Designing a minibinder against the molybdopterin synthase sulfur carrier subunit

The target was the molybdopterin synthase sulfur carrier subunit from leotiomyceta.

Target sequence: MTQPPQTFQIHYFAAASSYTQRETESLPAPTTLSRLFPILEDKYPGIRERVLSSCSVALGGEYVDVDLDSGEGEGEGKDTVIAPGDEVAIIPPVSSG

Starting binder sequence: NNPNSSASERRYRIFVKFVRNKLERTGDKEEVIALMEEYMRILRRRGEYDLYRRLLKLMEEIQ

Here is the predicted structure of the unmutated complex.
């Protein structure tokens, strides 16, 4: 039995878009919030320190109120599944020039 | 040429849902307004005036 490719869409805003050179891309699904940042780091080396450490994350338009980058606080909603067809947003804080 | 206008609308809707939810959950109006202002600059630069006007109206409601 074959399945069609399953992906979720991730949207990069502001500095995240500058770092990745993309506004939107598709990534393999299903996955989880706990796996998201390591996946992004593997694809974009340095992104955890340079962008993700201070960003907000939204899943399906809902603000994710979990510290995804601390390396502590296991089980704090990190089990949340990102399903095929879901949308995630990476929204860094604003840095005025 | 027709840029990905449906993609622009989708990104906008996700952003708006996020800022409304974040404001409701955290009460951090200052941060939410700053995020909205940066996105408004991008929308204006890209000529997305309908989305810009919609976001401006939302920001006024929050303030």
């Amino acid at each position: 039995m074959t399945q069609p490719p399953q992906t979720f869409q991730i949207h990069y805003f502001a500095a995240a878009s500058s770092y990745t050179q993309r506004e939107t891309e598709s990534l393999p699904a299903p996955t989880t919030l706990s796996r998201l940042f390591p996946i992004l780091e593997d694809k974009y080396p340095g992104i955890r320190e340079r962008v993700l450490s201070s960003c907000s994350v939204a899943l399906g338009g809902e603000y994710v109120d979990v510290d995804l980058d601390s390396g502590e606080g296991e089980g704090e909603g990190k089990d949340t599944v990102i399903a095929p067809g879901d949308e995630v947003a990476i929204i860094p804080p604003v840095s005025s020039g | 040429n027709n840029p990905n206008s449906s993609a622009s609308e989708r990104r906008y809707r996700i952003f708006v849902k996020f800022v409304r939810n974040k404001l409701e959950r955290t009460g951090d109006k200052e941060e939410v307004i700053a995020l909205m202002e940066e996105y408004m600059r991008i929308l204006r630069r890209r000529g997305e005036y309908d989305l810009y006007r919609r976001l401006l109206k939302l920001m006024e409601e929050i303030q």

Every structure and every verdict on binding below came from a computed prediction, not from a measurement.

1. Binding to the target, given I14S+K17H+N21D+E38L, was predicted to drop sharply. The variant could not be placed reliably, so its contacts were unknown. In the starting binder's first helix, I14 had rested against target H11 and E87, K17 had hydrogen-bonded to the backbone of target G60, and N21 to target E62 and the Y63 backbone. E38, in the second helix, had only grazed the target. An aspartate beside target E62 may have been repelled, but no single replacement could be blamed. The starting design remained the incumbent, the best so far.

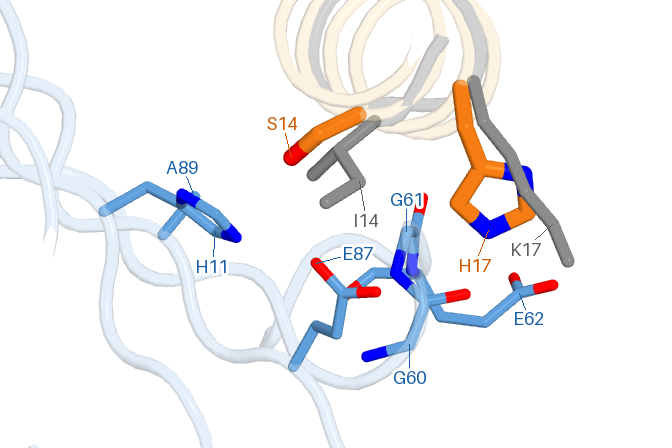
Binder replacements I14S and K17H are laid onto the earlier pose near target H11, G60, G61 and E87, with old side chains gray, new ones orange and target residues blue. In every panel, a dashed line is a polar contact in that particular model; the discussion ignores those that don't recur across predictions.

2. With E38A made, modelled recognition of the target continued essentially unaltered. The glutamate had brushed target A14 and V94, and the alanine still brushed V94. A carboxylate apparently added little beside these nonpolar residues. The incumbent was kept.

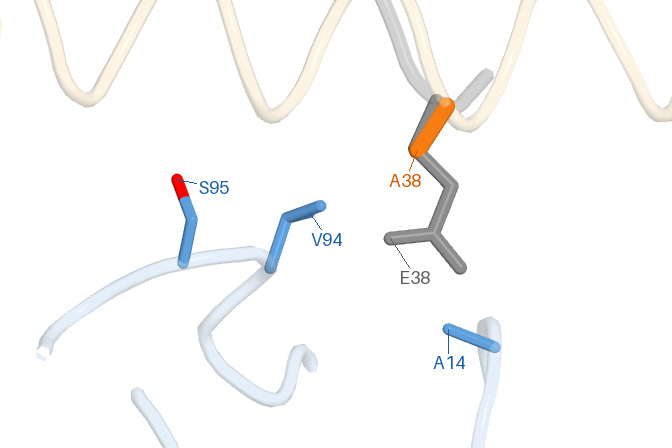
Binder replacement E38A is shown with target A14, V94 and S95.

3. R11Y+F18L was computed to be strongly unfavorable for binding, and no trustworthy complex emerged. Binder R11 had lain against target H11, F13 and E23, hydrogen-bonding to the backbone of Y12 and E23. Binder F18 had nestled among target S56, A58, Y63 and I91. Tyrosine lacks arginine's charge and spread of hydrogen-bond donors, and leucine covers less surface than phenylalanine, so either could have hurt. Neither was retained.

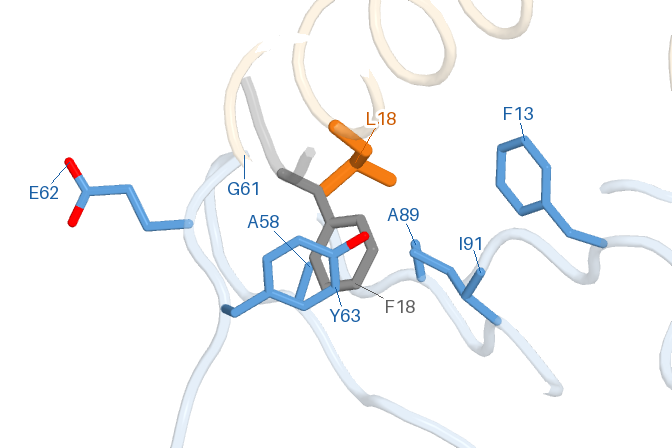
Binder replacement F18L is shown with target A58, Y63 and I91.

4. The N21S variant was expected to leave the binder far better able to bind the target. Serine preserved asparagine's hydrogen bonds to target E62 and the Y63 backbone, and also settled against both residues. Binder R25 came into contact with target Y63 as well. The shorter side chain probably allowed a closer fit of the first helix to this target loop without sacrificing polar interactions. This design became the incumbent.

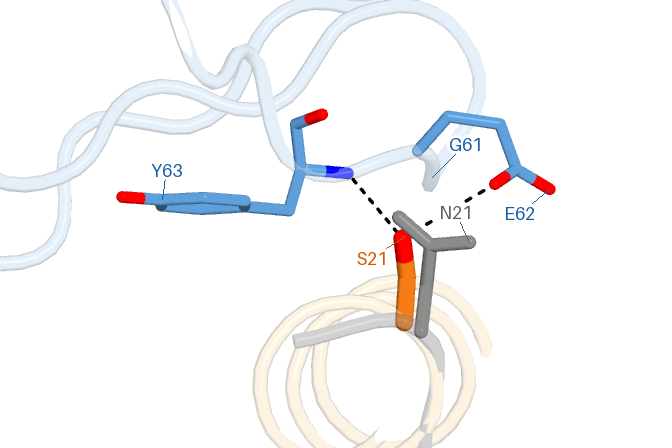
Binder replacement N21S is shown with target G61, E62 and Y63.

5. With R11N, the predicted affinity for the target fell steeply. In the incumbent, R11 had supplemented its earlier contacts with a salt bridge to target E23 and a hydrogen bond to target T24. Asparagine managed only to hydrogen-bond to target H11 and touch F13, and binder R25 lost its salt bridge to target D65. A short, neutral amide seemed unable to span the site as arginine had. R11 stayed.

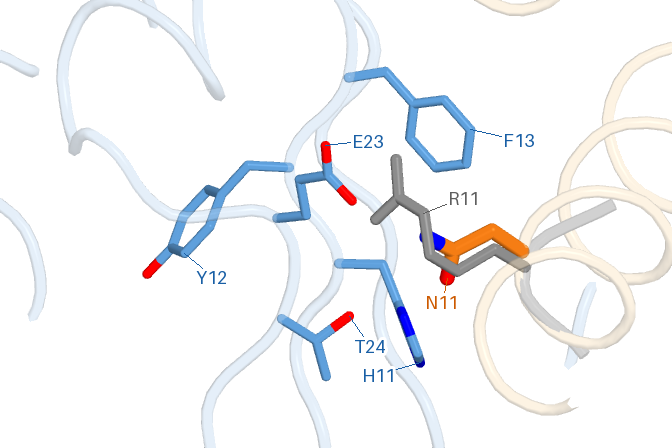
Binder replacement R11N is shown with target H11, F13, E23 and T24.

6. Computed binding, given R11G+K17T+T26I+R46N, dropped greatly. Glycine hardly reached target H11 and F13. T17 still met target G61 but lacked lysine's hydrogen bond to G60 and salt bridge to E62. I26 lay against target Y63 as threonine had, while N46, in the second helix, exchanged a salt bridge to target E23 for a hydrogen bond and packing. Binder F15 gained contact with target I91, but binder S21 lost its hydrogen bonds. The damage was plausibly shared among several positions, and the set was discarded.

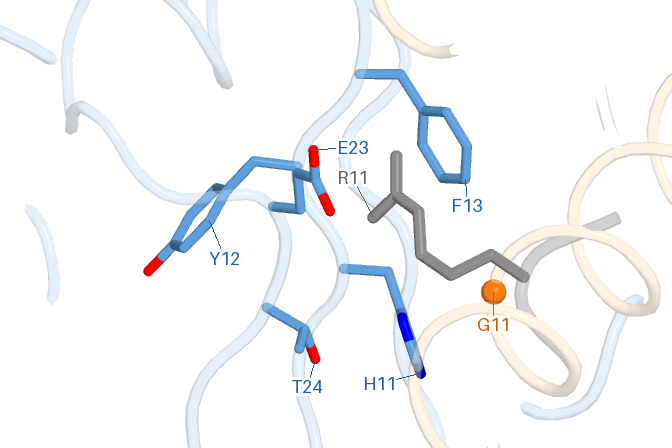
Binder replacement R11G is shown with target H11, F13 and E23.

7. Once I14S+R46Q was made, predicted recognition of the target deteriorated severely, and the binder's placement became uncertain. Serine offered little substitute for isoleucine's hydrocarbon against target H11 and E87, and glutamine could not form arginine's salt bridge to target E23. This design alone could not separate those possible causes. The incumbent stood.

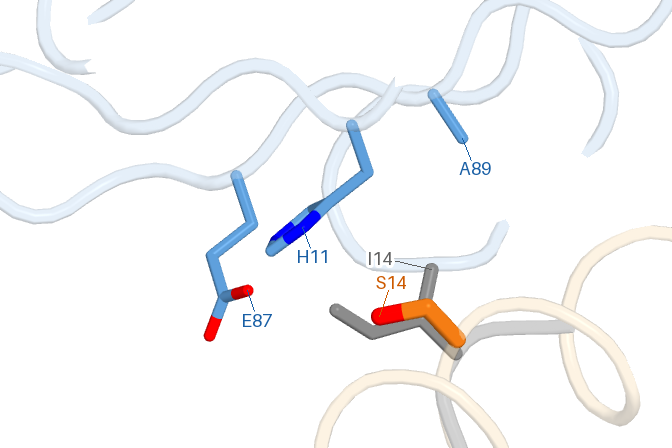
Binder replacement I14S is laid onto the earlier pose beside target H11, E87 and A89.

8. R11A was predicted to be unfavorable for binding. Alanine retained only the contact with target H11, and binder K22 lost a hydrogen bond to target S56. New packing of binder L35 and R46 against target V94 and E23, respectively, evidently did not compensate. The penalty was milder than for asparagine, perhaps because alanine suits a helix better, but both results pointed to a need for arginine's reach and polar tip. R11 was kept.

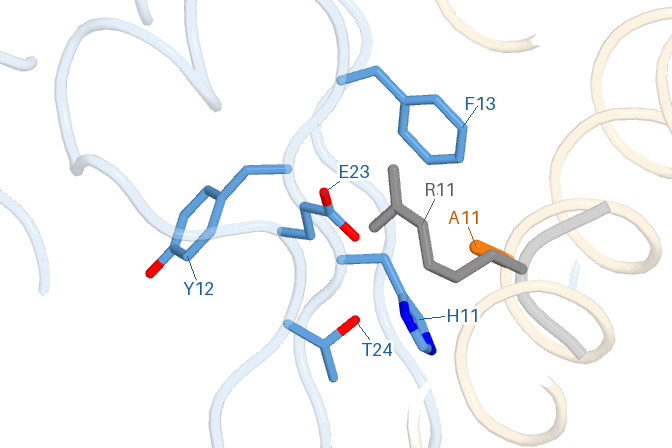
Binder replacement R11A is shown with target H11, Y12, F13 and E23.

9. The K17Q+E38K variant was expected to be much less able to bind the target, and it gave no dependable bound structure. K17Q removed a positive charge that had paired with target E62, while E38K reversed a charge beside target V94. The earlier tolerance of alanine at binder position 38 did not establish that lysine was harmless there, so the cause remained open. Both replacements were dropped.

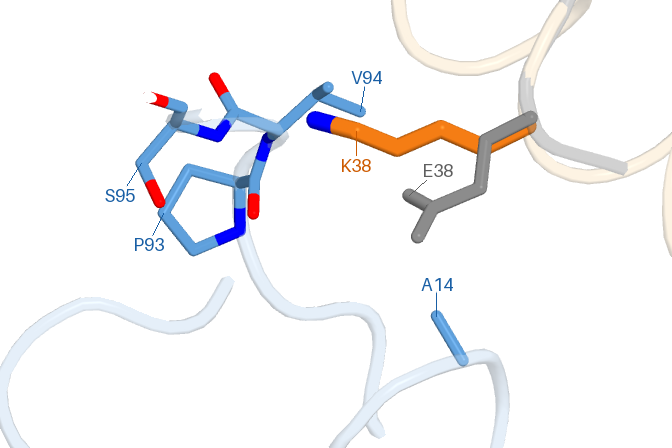
Binder replacement E38K is laid onto the earlier pose near target A14, P93 and V94.

10. With I14R, modelled affinity fell a long way, and the binder could not be positioned with confidence. Target E87 was nearby, but a neighboring acid does not guarantee a useful salt bridge. Isoleucine had fitted against the target's strands at H11 and E87, where a long, charged side chain was probably hard to accommodate. I14 stayed.

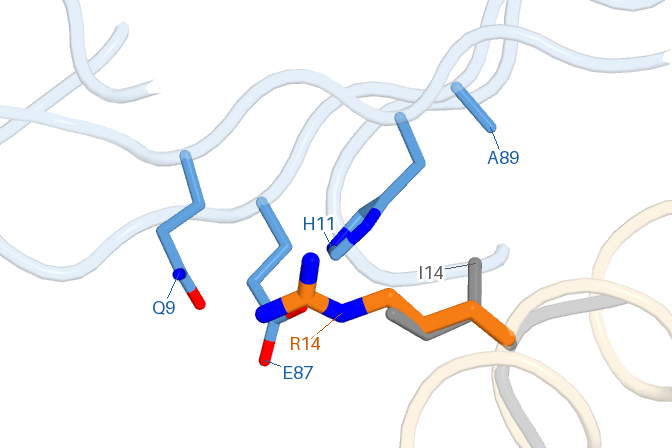
Binder replacement I14R is laid onto the earlier pose near target Q9, H11 and E87.

11. Binding, given R25K+R46K, was predicted to rise. K25 gave up arginine's salt bridge to target D65, stayed against target Y63 and added a hydrogen bond to that residue's backbone. K46 preserved the salt bridge to target E23. The visible change was at binder position 25, though neither replacement was tested alone. Losing a salt bridge was thus compatible with a better prediction, and the pair joined N21S in the incumbent.

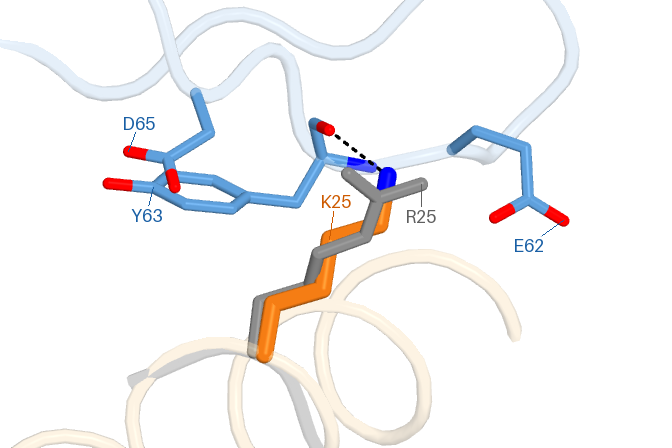
Binder replacement R25K is shown with target E62, Y63 and D65.

12. When F18I+S21N+K25M+L35M was made, computed recognition deteriorated. I18 kept much of phenylalanine's packing but lost contact with target S56 and a backbone-to-backbone hydrogen bond with target G61. N21 lacked serine's hydrogen bond to target E62, M25 merely skimmed target Y63, and M35 leaned on target V94. Binder R11 and K17 also lost interactions. Reversing N21S likely contributed, within a broader loosening of the first helix's hold. None of these replacements was carried forward.

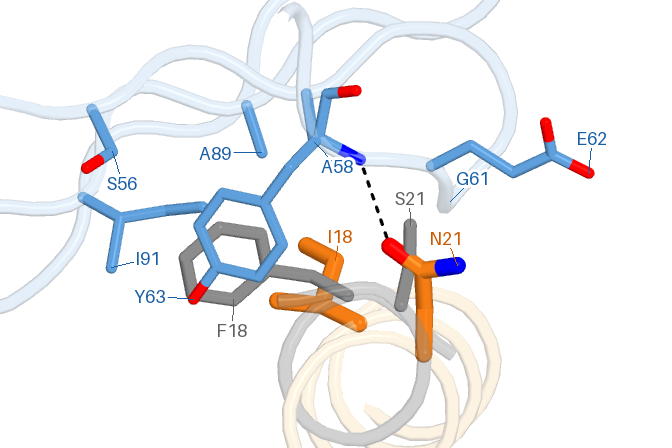
Binder replacements F18I and S21N are shown with target S56, A58, E62, Y63 and I91.

13. I14T+I42T was modelled as unfavorable for binding. T14 still touched target H11 and now hydrogen-bonded to target E87 in place of packing against it. In the second helix, T42 lost isoleucine's contact with target A14. The new hydrogen bond apparently did not repay the nonpolar surface removed, although each position's share was unknown. Both isoleucines remained.

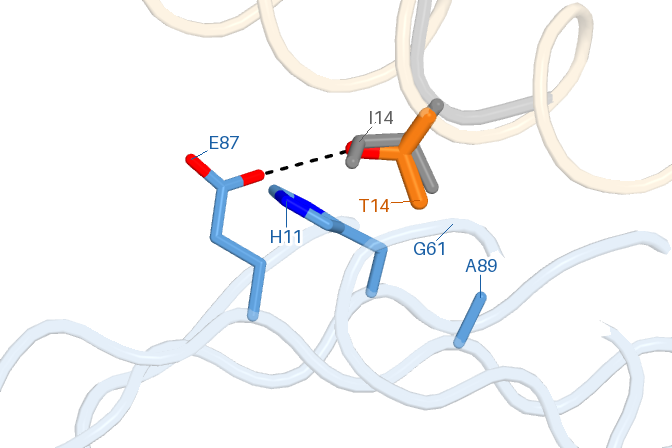
Binder replacement I14T is shown with target H11, E87 and A89.

14. The K22R variant was predicted to leave the binder far less able to bind the target. Like lysine, arginine hydrogen-bonded to target S56 and lay against target Y63, and only binder T26's contact with Y63 disappeared. The contacts did not explain so large a penalty for conserving the charge. K22 was retained.

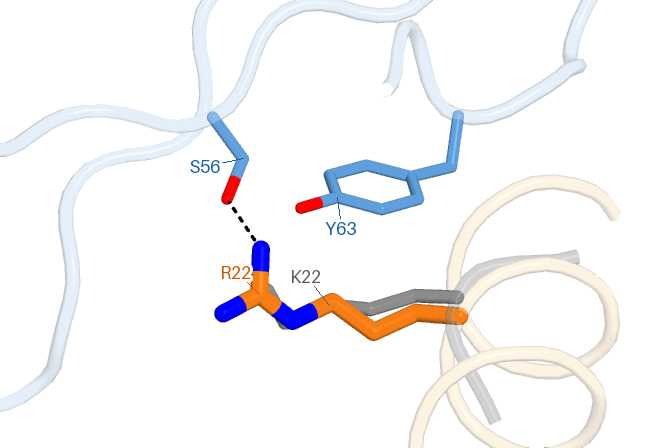
Binder replacement K22R is shown with target S56 and Y63.

15. With K17Y+F18M+S21N+K46A, expected affinity fell heavily, and no convincing bound arrangement was found. The binder had given up the lysine that reached target G60, the aromatic ring over target A58 and I91, the serine beside target E62 and the charge paired with target E23. Any of these might have mattered. The incumbent was unchanged.

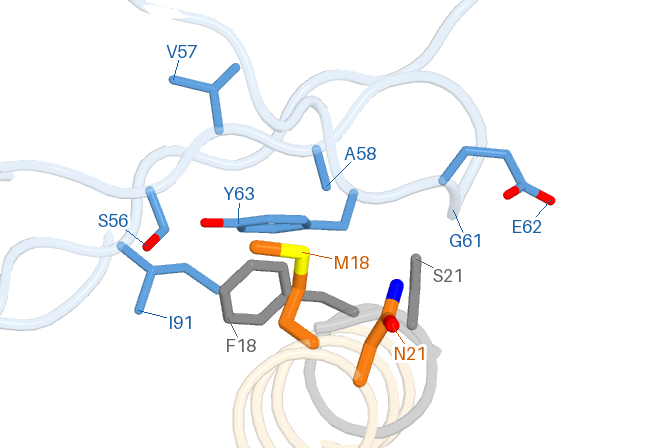
Binder replacements F18M and S21N are shown with target A58, E62, Y63 and I91.

16. Predicted binding, given N1S+K17R+V19A+E24R, rose. Binder positions 1 and 19 made no lasting target contact before or after. R17 stayed against target G61 but lost the hydrogen bond to G60. R24 formed a salt bridge with target E62, whereas the glutamate had had no steady partner on the target. Binder K25 also paired with E62, and binder K22 gained a hydrogen bond to target Y63. Better charge complementarity around this acidic loop was a plausible explanation, though E24R was not isolated. This design became the incumbent.

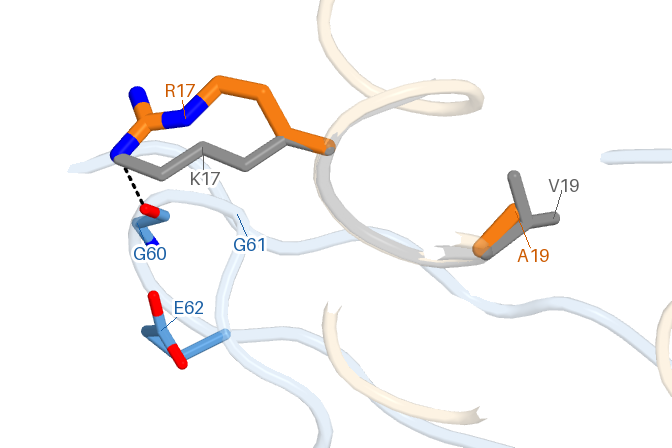
Binder replacements K17R and V19A are shown with target G60, G61 and E62.

17. After K46Q was made, modelled recognition continued much as before. Glutamine turned the salt bridge with target E23 into a hydrogen bond, and binder R10 lost its hydrogen bond to target Q9. A neutral polar partner seemed sufficient at position 46, which suggested in hindsight that I14S had been the main liability in design 7. The incumbent kept K46.

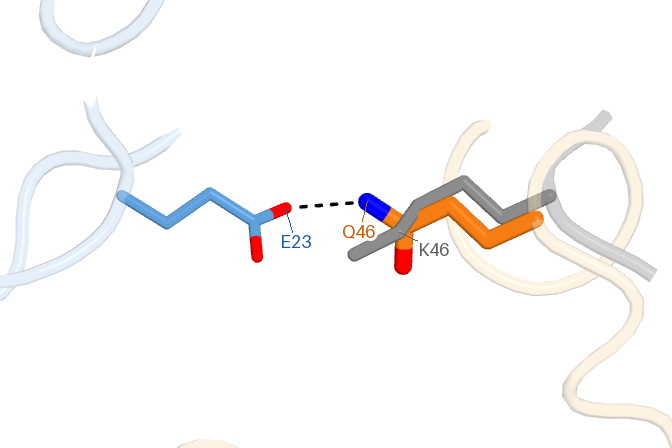
Binder replacement K46Q is shown with target E23.

The best design overall was design 16, carrying N1S+K17R+V19A+N21S+E24R+R25K+R46K. It was predicted to bind far better than the starting design, and its interface was modelled with confidence.

Final binder sequence: SNPNSSASERRYRIFVRFARSKLRKTGDKEEVIALMEEYMRILRRKGEYDLYRRLLKLMEEIQ

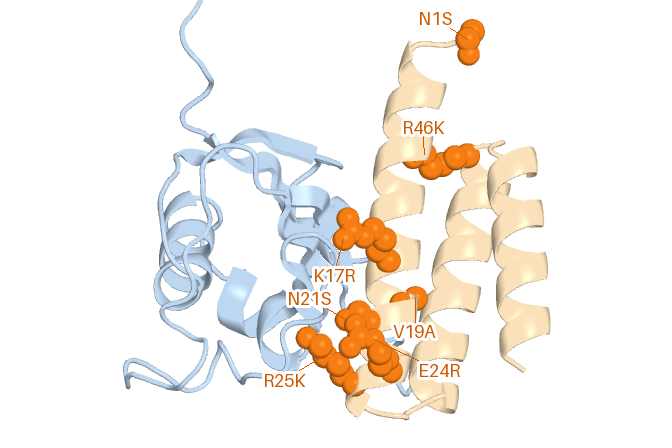
The whole final complex is shown with the target pale blue, the binder pale orange and side chains that differ from the start as orange spheres.

The predictions favored an interface carried mainly by the binder's first helix. Single replacements supported arginine at position 11, spanning target H11, F13 and E23; isoleucine at 14, against target H11 and E87; a small hydrogen-bonding serine at 21, beside target E62 and Y63; and lysine at 22, by target S56 and Y63. Combined replacements gave less direct support for phenylalanine at 18, over target A58 and I91, and for positive side chains at 17, 24 and 25, around the target's E62 loop. Binder F15 and Y39 covered target F13 but were never varied. In the second helix, nonpolar I42 met target A14, position 38 tolerated alanine, and position 46 accepted a basic residue or glutamine opposite target E23. The predictions argued against shortening R11, placing polar or charged residues at 14, returning to asparagine at 21, or treating arginine as interchangeable with lysine at 22.